# Nanobody substitutions against a bacterial IclR-ED domain-containing protein

The target is a bacterial IclR-ED domain-containing protein, or possibly one domain of it.

Target sequence: MRHIGNHLPAHCTAVGKVLLSQYSDEDIRQLYGEMPLEKMTVDSISTLPMLLAELREVRQQGYAIEQREANERAACIALPIFSSAGKMVAAFSVTVLAWEWESLAINDVLAVMKECRVLVQ

Starting nanobody, numbered sequentially: QLQLVESGGGLVQAGGSLRLSCTASGSTGNMGWFRQGPGKEREFVAVINVFFGKTYYVDSVKGRFTISRDNAKNTLYLQMNSLKSEDTAVYYCAAERITLDDGFDYWGKGTRVTVSS

In silico complex, binder last:
Amino acid sequence: MRHIGNHLPAHCTAVGKVLLSQYSDEDIRQLYGEMPLEKMTVDSISTLPMLLAELREVRQQGYAIEQREANERAACIALPIFSSAGKMVAAFSVTVLAWEWESLAINDVLAVMKECRVLVQ
Amino acid sequence: QLQLVESGGGLVQAGGSLRLSCTASGSTGNMGWFRQGPGKEREFVAVINVFFGKTYYVDSVKGRFTISRDNAKNTLYLQMNSLKSEDTAVYYCAAERITLDDGFDYWGKGTRVTVSS
Repeated sequence: MRHIGNHLPAHCTAVGKVLLSQYSDEDIRQLYGEMPLEKMTVDSISTLPMLLAELREVRQQGYAIEQREANERAACIALPIFSSAGKMVAAFSVTVLAWEWESLAINDVLAVMKECRVLVQ
Repeated sequence: QLQLVESGGGLVQAGGSLRLSCTASGSTGNMGWFRQGPGKEREFVAVINVFFGKTYYVDSVKGRFTISRDNAKNTLYLQMNSLKSEDTAVYYCAAERITLDDGFDYWGKGTRVTVSS
């Protein structure tokens, strides 16, 4: 679980954060141990306490945002995909150029993503 | 060599407020506040991201503490409201290098916060 997609650290990607959010804080501590977190950029989450704080926000809001943590030129929004039984079975994301983030109508993007999720569930 | 200088600690009654400041002598990666209470290990309080200003908080302070940074003054702040006795600690400013080295490598000397009943 520490790496997903094209060998990207899960804690540095929006999709990874969504997938990790299904586990308890204790499960996350066991997965990562006491080692510092791998950084892909200077903006990457770098400590386990930061990751735990981030995952609590993801659980609360139902989506994850990742800005420049995996790639200094990219920002992502991710949502979970659920089975009919309510189990998280996947996650999907939208990626934009990092410098376009300030002009992005994020709630409009989320609304479209949620509509797309309904079609694939 | 990067230097971090904290200020703003002191004695305050429960329910009160304090604002801590930390001035950095140069460029940093992520910056944050950590604290060490009597007989406890140093713990994460809050971190702010260098570019977008995304913030991270330990649960016990969320909604009461606000971390912020003034880029023009290269100064990190921690606004602490609704203080409780369990917030009593030495508060340390910390920063990461601008390289991809792991962890918080730079630390201030700390500023003491005492919350009385």

All structures and binding effects described here are computed predictions, not measurements.

## Tyrosine 56 to asparagine

Changing tyrosine 56 to asparagine gives a poorer predicted binder than the start, which remains the working design. The tyrosine lies against the target's Ile45, Met50 and Glu54. The mutant has no reliable pose, but a small amide probably cannot cover this partly hydrophobic patch.

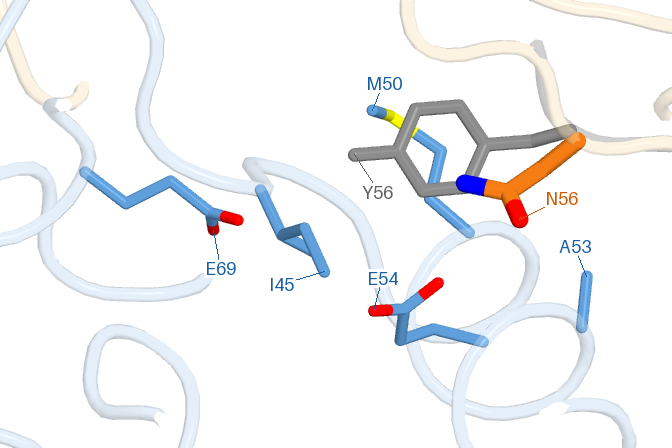
Tyrosine 56 (gray) to asparagine (orange), overlaid on the earlier pose, with target Ile45, Met50 and Glu54 in blue. These views use one predicted model apiece and draw its polar contacts as dashes; a bond that most other predictions lack is treated as absent in the text.

## Isoleucine 98 to tyrosine and phenylalanine 104 to tyrosine

With tyrosine replacing both isoleucine 98 and phenylalanine 104, the nanobody is a poorer predicted binder. Ile98 only grazes target Val42, while Phe104 rests on target Thr47. The mutant cannot be placed confidently, and neither substitution can be blamed alone.

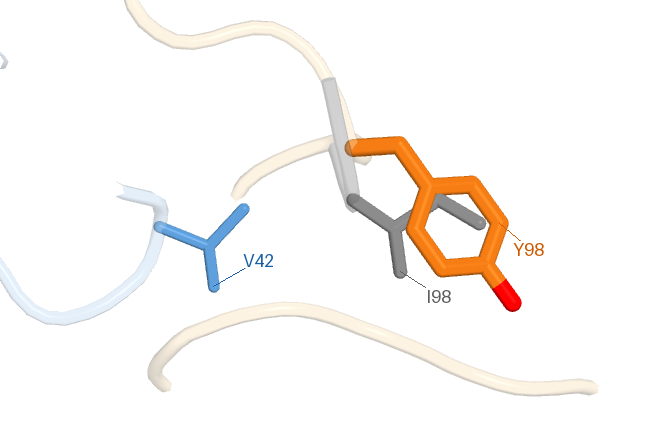
Isoleucine 98 to tyrosine, overlaid on the earlier pose beside target Val42.

## Aspartate 101 to isoleucine

Substituting isoleucine for aspartate 101 makes a poorer predicted binder. The aspartate only brushes target Lys39, and the mutant's pose is uncertain. Losing a negative charge near that lysine may matter, but the contacts do not settle it.

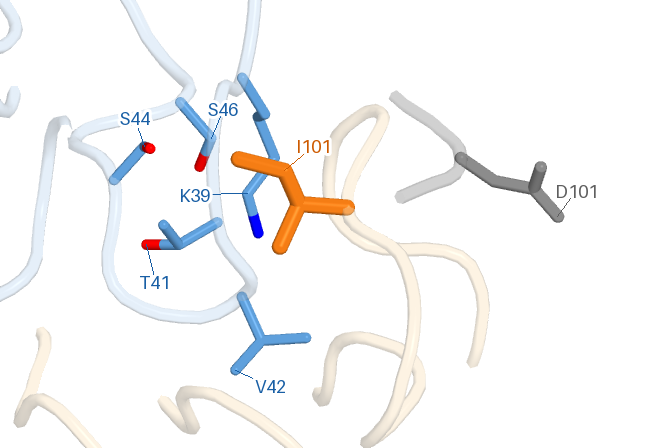
Aspartate 101 to isoleucine, overlaid on the earlier pose near target Lys39, Thr41 and Val42.

## Isoleucine 98 to asparagine

The isoleucine 98 to asparagine mutant is a better predicted binder and becomes the working design. Both side chains just reach target Val42. Elsewhere, binder Asn49 loses its hydrogen bond to the backbone of target Asp43, and binder Leu100 leaves target Met40. These contacts do not explain the gain, though a polar residue may suit so peripheral a position.

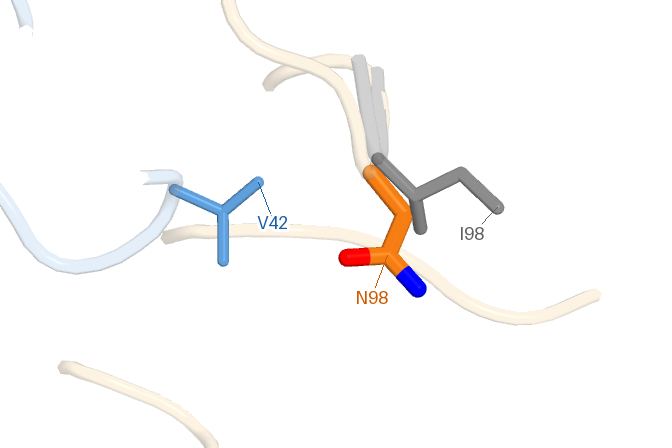
Isoleucine 98 to asparagine beside target Val42.

## Asparagine 98 to leucine

Replacing asparagine 98 with leucine yields a poorer predicted binder, so Asn98 stays. Leucine sits more fully against target Val42, which suggests that extra hydrophobic contact here is not enough to help.

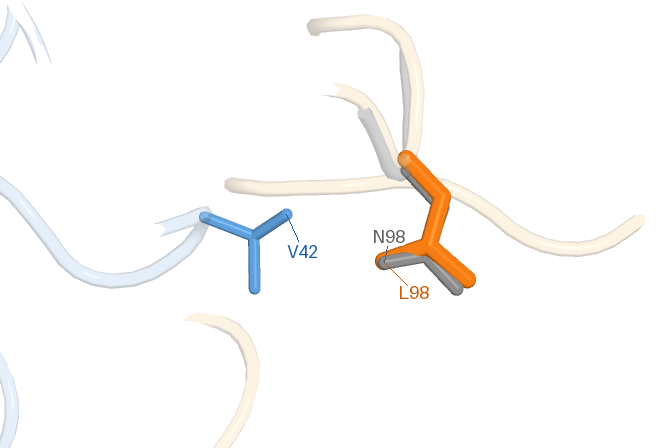
Asparagine 98 to leucine beside target Val42.

## Phenylalanine 51 to asparagine

Changing phenylalanine 51 to asparagine produces a far better predicted binder, the new working design. The ring leans on target Arg68, whereas asparagine meets target Asp43 and hydrogen-bonds to it. Giving that acidic residue a donor is the likely benefit. Binder Leu100 also regains target Met40, while binder Asn30 loses its hydrogen bond to the backbone of target Ser44.

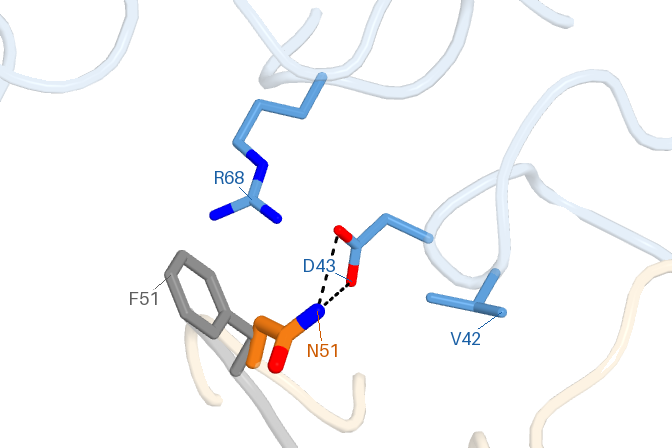
Phenylalanine 51 to asparagine, with target Val42, Asp43 and Arg68.

## Phenylalanine 52 to arginine

Arginine in place of phenylalanine 52 gives a comparable predicted binder and is not kept. Phenylalanine touches the target's Asp43, Gln67 and Arg68; arginine keeps the latter two and hydrogen-bonds to the Gln67 backbone. Binder Lys54 also no longer sits near the like charge of target Lys17. Gains and losses may cancel.

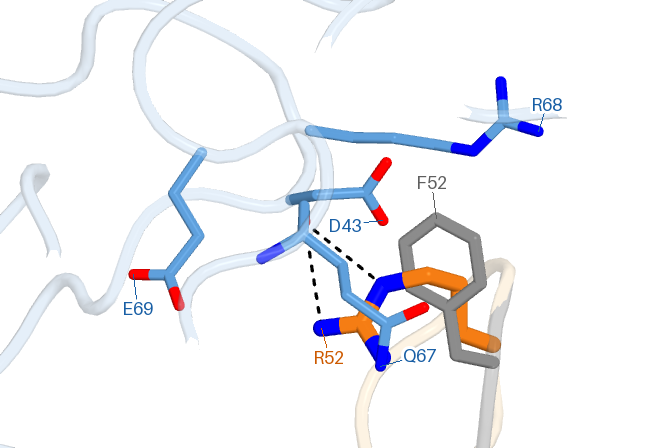
Phenylalanine 52 to arginine, with target Asp43, Gln67 and Arg68.

## Asparagine 51 to aspartate and tyrosine 56 to asparagine

Combining asparagine 51 to aspartate with tyrosine 56 to asparagine makes a far poorer predicted binder, with no dependable pose. Aspartate would put a negative charge where Asn51 hydrogen-bonds to target Asp43, and the ring covering target Ile45, Met50 and Glu54 is gone. Both plausibly hurt, though only the second has been tested alone.

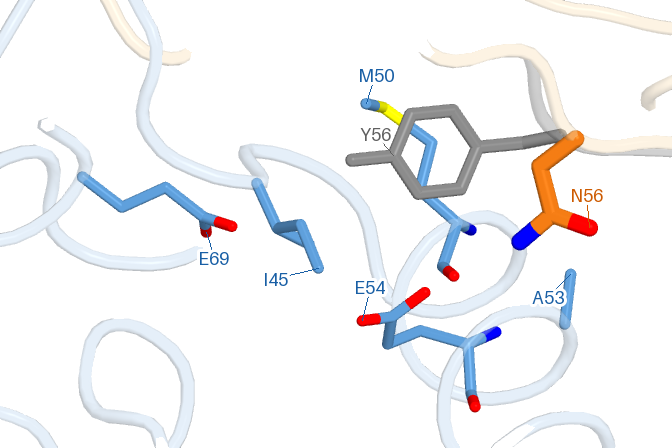
Tyrosine 56 to asparagine in the double mutant, overlaid on the earlier pose near target Ile45, Met50 and Glu54.

## Phenylalanine 104 to asparagine

The phenylalanine 104 to asparagine mutant is a poorer predicted binder. The ring rests on target Thr47, whereas asparagine finds no lasting partner. A new contact between binder Tyr56 and target Ala53 apparently does not compensate.

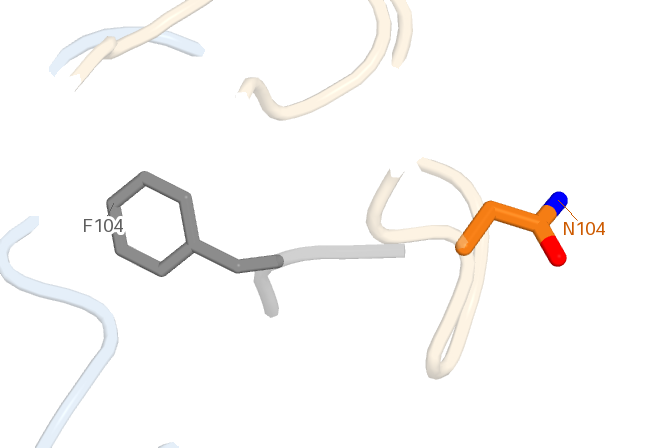
Phenylalanine 104 to asparagine, with the earlier binder overlaid on the new pose and no target residue near enough to draw.

## Phenylalanine 52 to tyrosine and leucine 100 to isoleucine

Together, phenylalanine 52 to tyrosine and leucine 100 to isoleucine leave a similar predicted binder, and the working design stands. Tyr52 keeps target Asp43 and Gln67 and hydrogen-bonds to the Gln67 backbone, but loses target Arg68. Ile100 holds target Thr41 and Val42 but not Met40. Binder Lys54 again clears target Lys17, without net benefit.

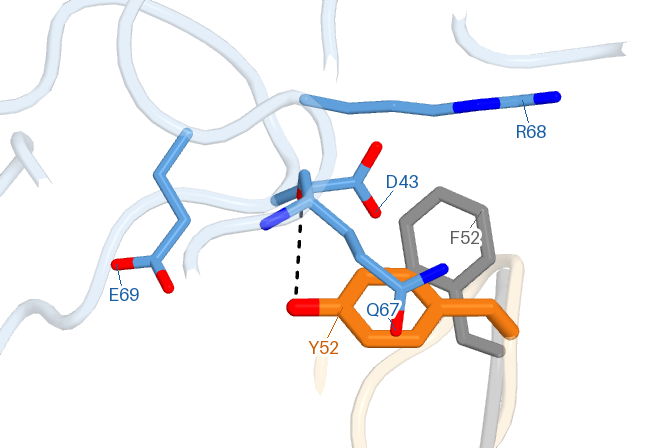
Phenylalanine 52 to tyrosine, with target Asp43, Gln67 and Arg68.

## Valine 47 to threonine and phenylalanine 52 to arginine

Pairing valine 47 to threonine with phenylalanine 52 to arginine gives a poorer predicted binder. Arg52 forms a salt bridge with target Glu69 but lacks the ring's contacts with target Asp43 and Arg68. Among other shifts, target Glu57 switches its salt bridge from binder Lys62 to Lys54. Thr47 still touches target Met50. Since Arg52 alone is neutral, setting a hydroxyl against that methionine is the likelier cost.

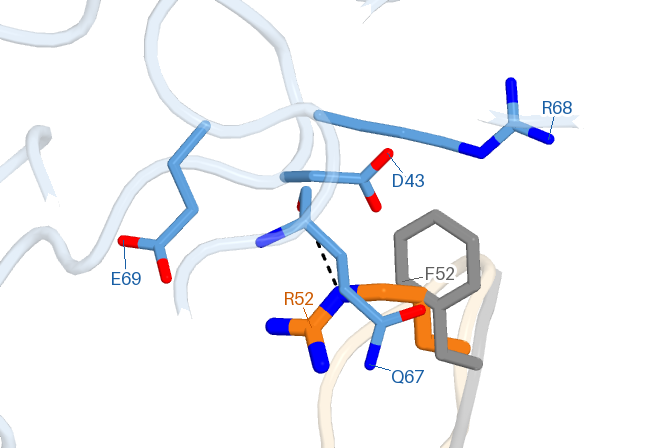
Phenylalanine 52 to arginine in the double mutant, with target Gln67, Arg68 and Glu69.

## Phenylalanine 52 to isoleucine and leucine 100 to isoleucine

With isoleucine replacing both phenylalanine 52 and leucine 100, the mutant is a better predicted binder and becomes the working design. Ile52 keeps target Gln67 and Arg68 but leaves Asp43, and Ile100 retains only target Thr41. The backbone of binder Asn51 gains a hydrogen bond to target Asp43, perhaps because removing the neighboring ring makes room. Alongside Ile100, isoleucine thus outperforms tyrosine at 52, though neither isoleucine is tested alone.

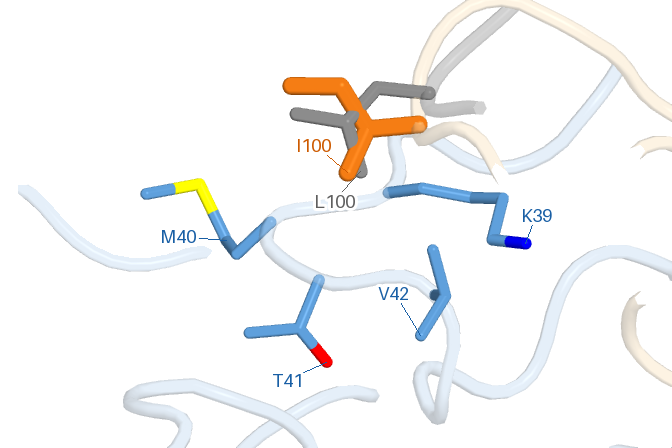
Leucine 100 to isoleucine, with target Met40, Thr41 and Val42.

## Tyrosine 56 to valine

Changing tyrosine 56 to valine results in a far poorer predicted binder. Valine touches only target Ala53, giving up Ile45, Met50 and Glu54. Hydrophobic character without the ring's reach appears insufficient.

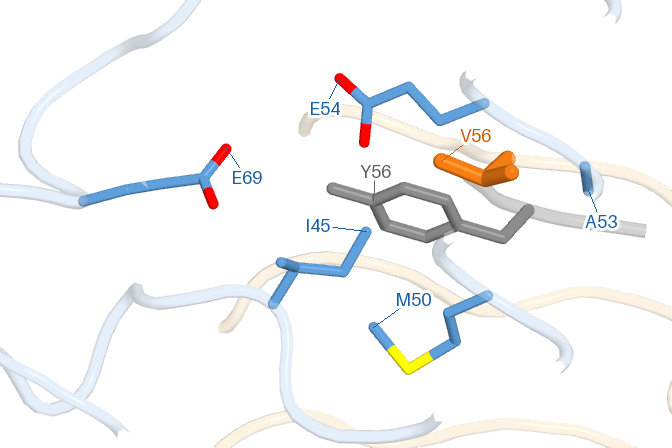
Tyrosine 56 to valine, with target Ile45, Met50, Ala53 and Glu54.

## Tyrosine 56 to histidine

The tyrosine 56 to histidine mutant is a far poorer predicted binder. Histidine touches target Ala53 and hydrogen-bonds to target Glu54 but misses Ile45 and Met50. Binder Phe44 also loses target Met50, and binder Lys62 its salt bridge to target Glu57. A smaller, more polar ring seems unable to replace tyrosine's hydrophobic coverage.

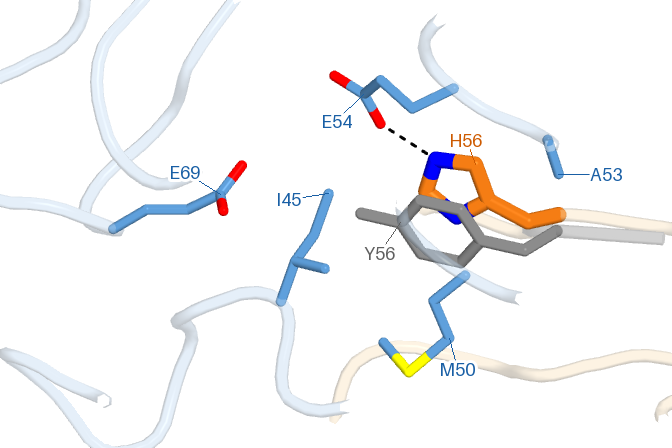
Tyrosine 56 to histidine, with target Ile45, Met50, Ala53 and Glu54.

## Asparagine 49 to arginine

Exchanging asparagine 49 for arginine makes a poorer predicted binder. Asparagine hydrogen-bonds to both the side chain and backbone of target Asp43. Arginine keeps the backbone bond, adds one to the target's Gln67 backbone and forms salt bridges with Asp43 and Glu69. However, binder Phe44, Ile52 and Tyr56 lose target Met50, Arg68 and Ile45, respectively. Its bulk may disturb more than the new contacts repay.

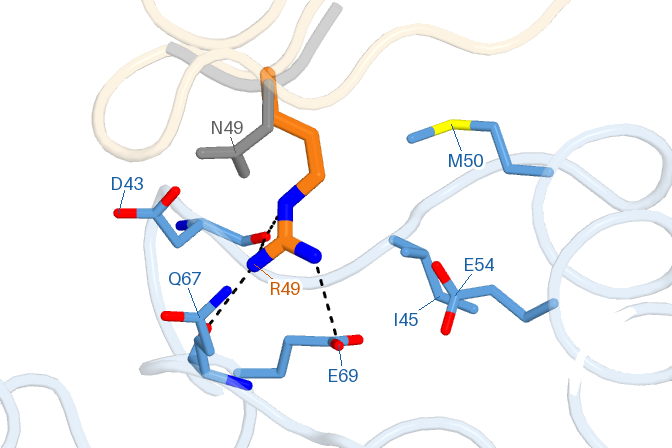
Asparagine 49 to arginine, with target Asp43, Met50, Gln67 and Glu69.

## Asparagine 98 to leucine, alongside Asn51, Ile52 and Ile100

In this background, asparagine 98 to leucine gives an about equal predicted binder, and Asn98 stays. Either residue only skims target Val42. Leucine's earlier penalty seems to depend on its surroundings.

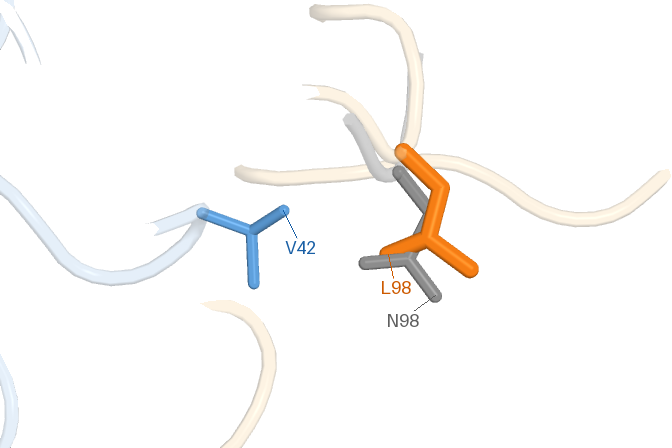
Asparagine 98 to leucine next to target Val42.

## Asparagine 49 to leucine

Leucine in place of asparagine 49 yields a far poorer predicted binder. Although similar in size, it cannot hydrogen-bond to target Asp43 through its side chain, and only grazes that residue and Met50. The salt bridge from binder Lys62 to target Glu57 also goes. This points to a need for the amide's polarity.

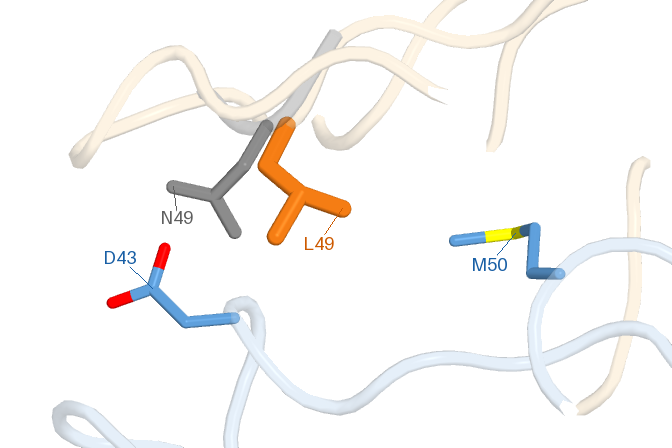
Asparagine 49 to leucine, with target Asp43 and Met50.

## Lysine 54 to leucine

The lysine 54 to leucine mutant is a far poorer predicted binder. Binder Lys54 forms a salt bridge with target Glu54, which leucine cannot do. That loss is the probable cause, although no trustworthy pose shows the new contacts.

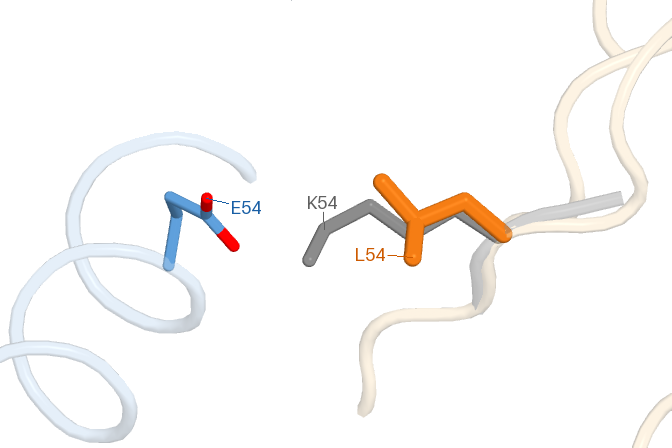
Lysine 54 to leucine, overlaid on the earlier pose beside target Glu54.

## Valine 50 to isoleucine and lysine 54 to leucine

Valine 50 to isoleucine together with lysine 54 to leucine gives a far poorer predicted binder, and neither is kept. Binder Val50 sits against target Val42; the mutant's placement is uncertain. Losing the salt bridge to target Glu54 could account for the result, leaving isoleucine's own effect unknown.

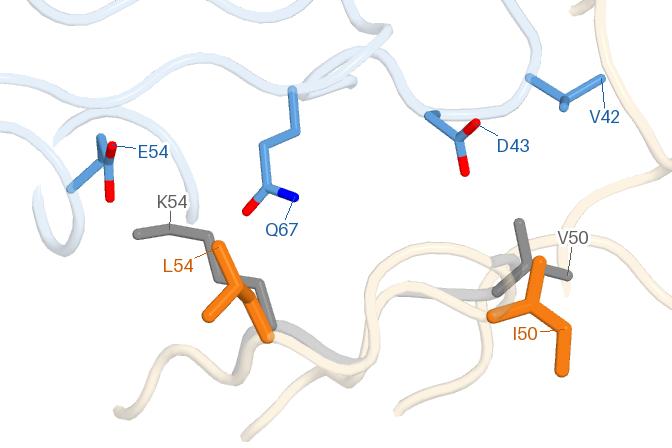
Valine 50 to isoleucine and lysine 54 to leucine, overlaid on the earlier pose near target Val42, Asp43 and Glu54.

## The design with Asn51, Ile52, Asn98 and Ile100

The best design in the series carries phenylalanine 51 to asparagine, phenylalanine 52 to isoleucine, isoleucine 98 to asparagine and leucine 100 to isoleucine. It is a far better predicted binder than the start, with a confidently modelled interface.

Final sequence: QLQLVESGGGLVQAGGSLRLSCTASGSTGNMGWFRQGPGKEREFVAVINVNIGKTYYVDSVKGRFTISRDNAKNTLYLQMNSLKSEDTAVYYCAAERNTIDDGFDYWGKGTRVTVSS

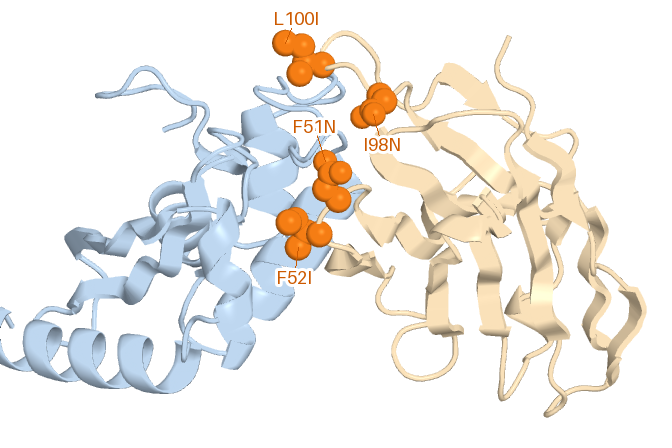
The final complex, with the target pale blue, the binder pale orange and the substituted side chains as orange spheres.

## What the predictions favor

The predictions favor small, neutral hydrogen-bonding side chains around target Asp43, supplied by binder Asn49 and Asn51. They favor a large aromatic, Tyr56, over target Ile45 and Met50, with nonpolar binder Phe44 and Val47 also meeting that methionine. Binder position 54 appears to need a positive charge facing target Glu54, and 104 does better with phenylalanine than asparagine opposite target Thr47. Binder Ile52 and Ile100 work as a pair, and asparagine suits the peripheral position 98. Salt bridges from binder Asp59, Lys62 and Glu96 to target Arg56, Glu57 and Lys39, respectively, are modelled but not probed directly.

The predictions argue against shrinking binder Tyr56, putting leucine at 49 or 54, and crowding target Asp43 with arginine at 49 or phenylalanine at 51. Aspartate at 51 and threonine at 47 are suspect, though seen only in double mutants. An added hydrogen bond or salt bridge does not appear to pay when it costs contact with target Ile45 and Met50.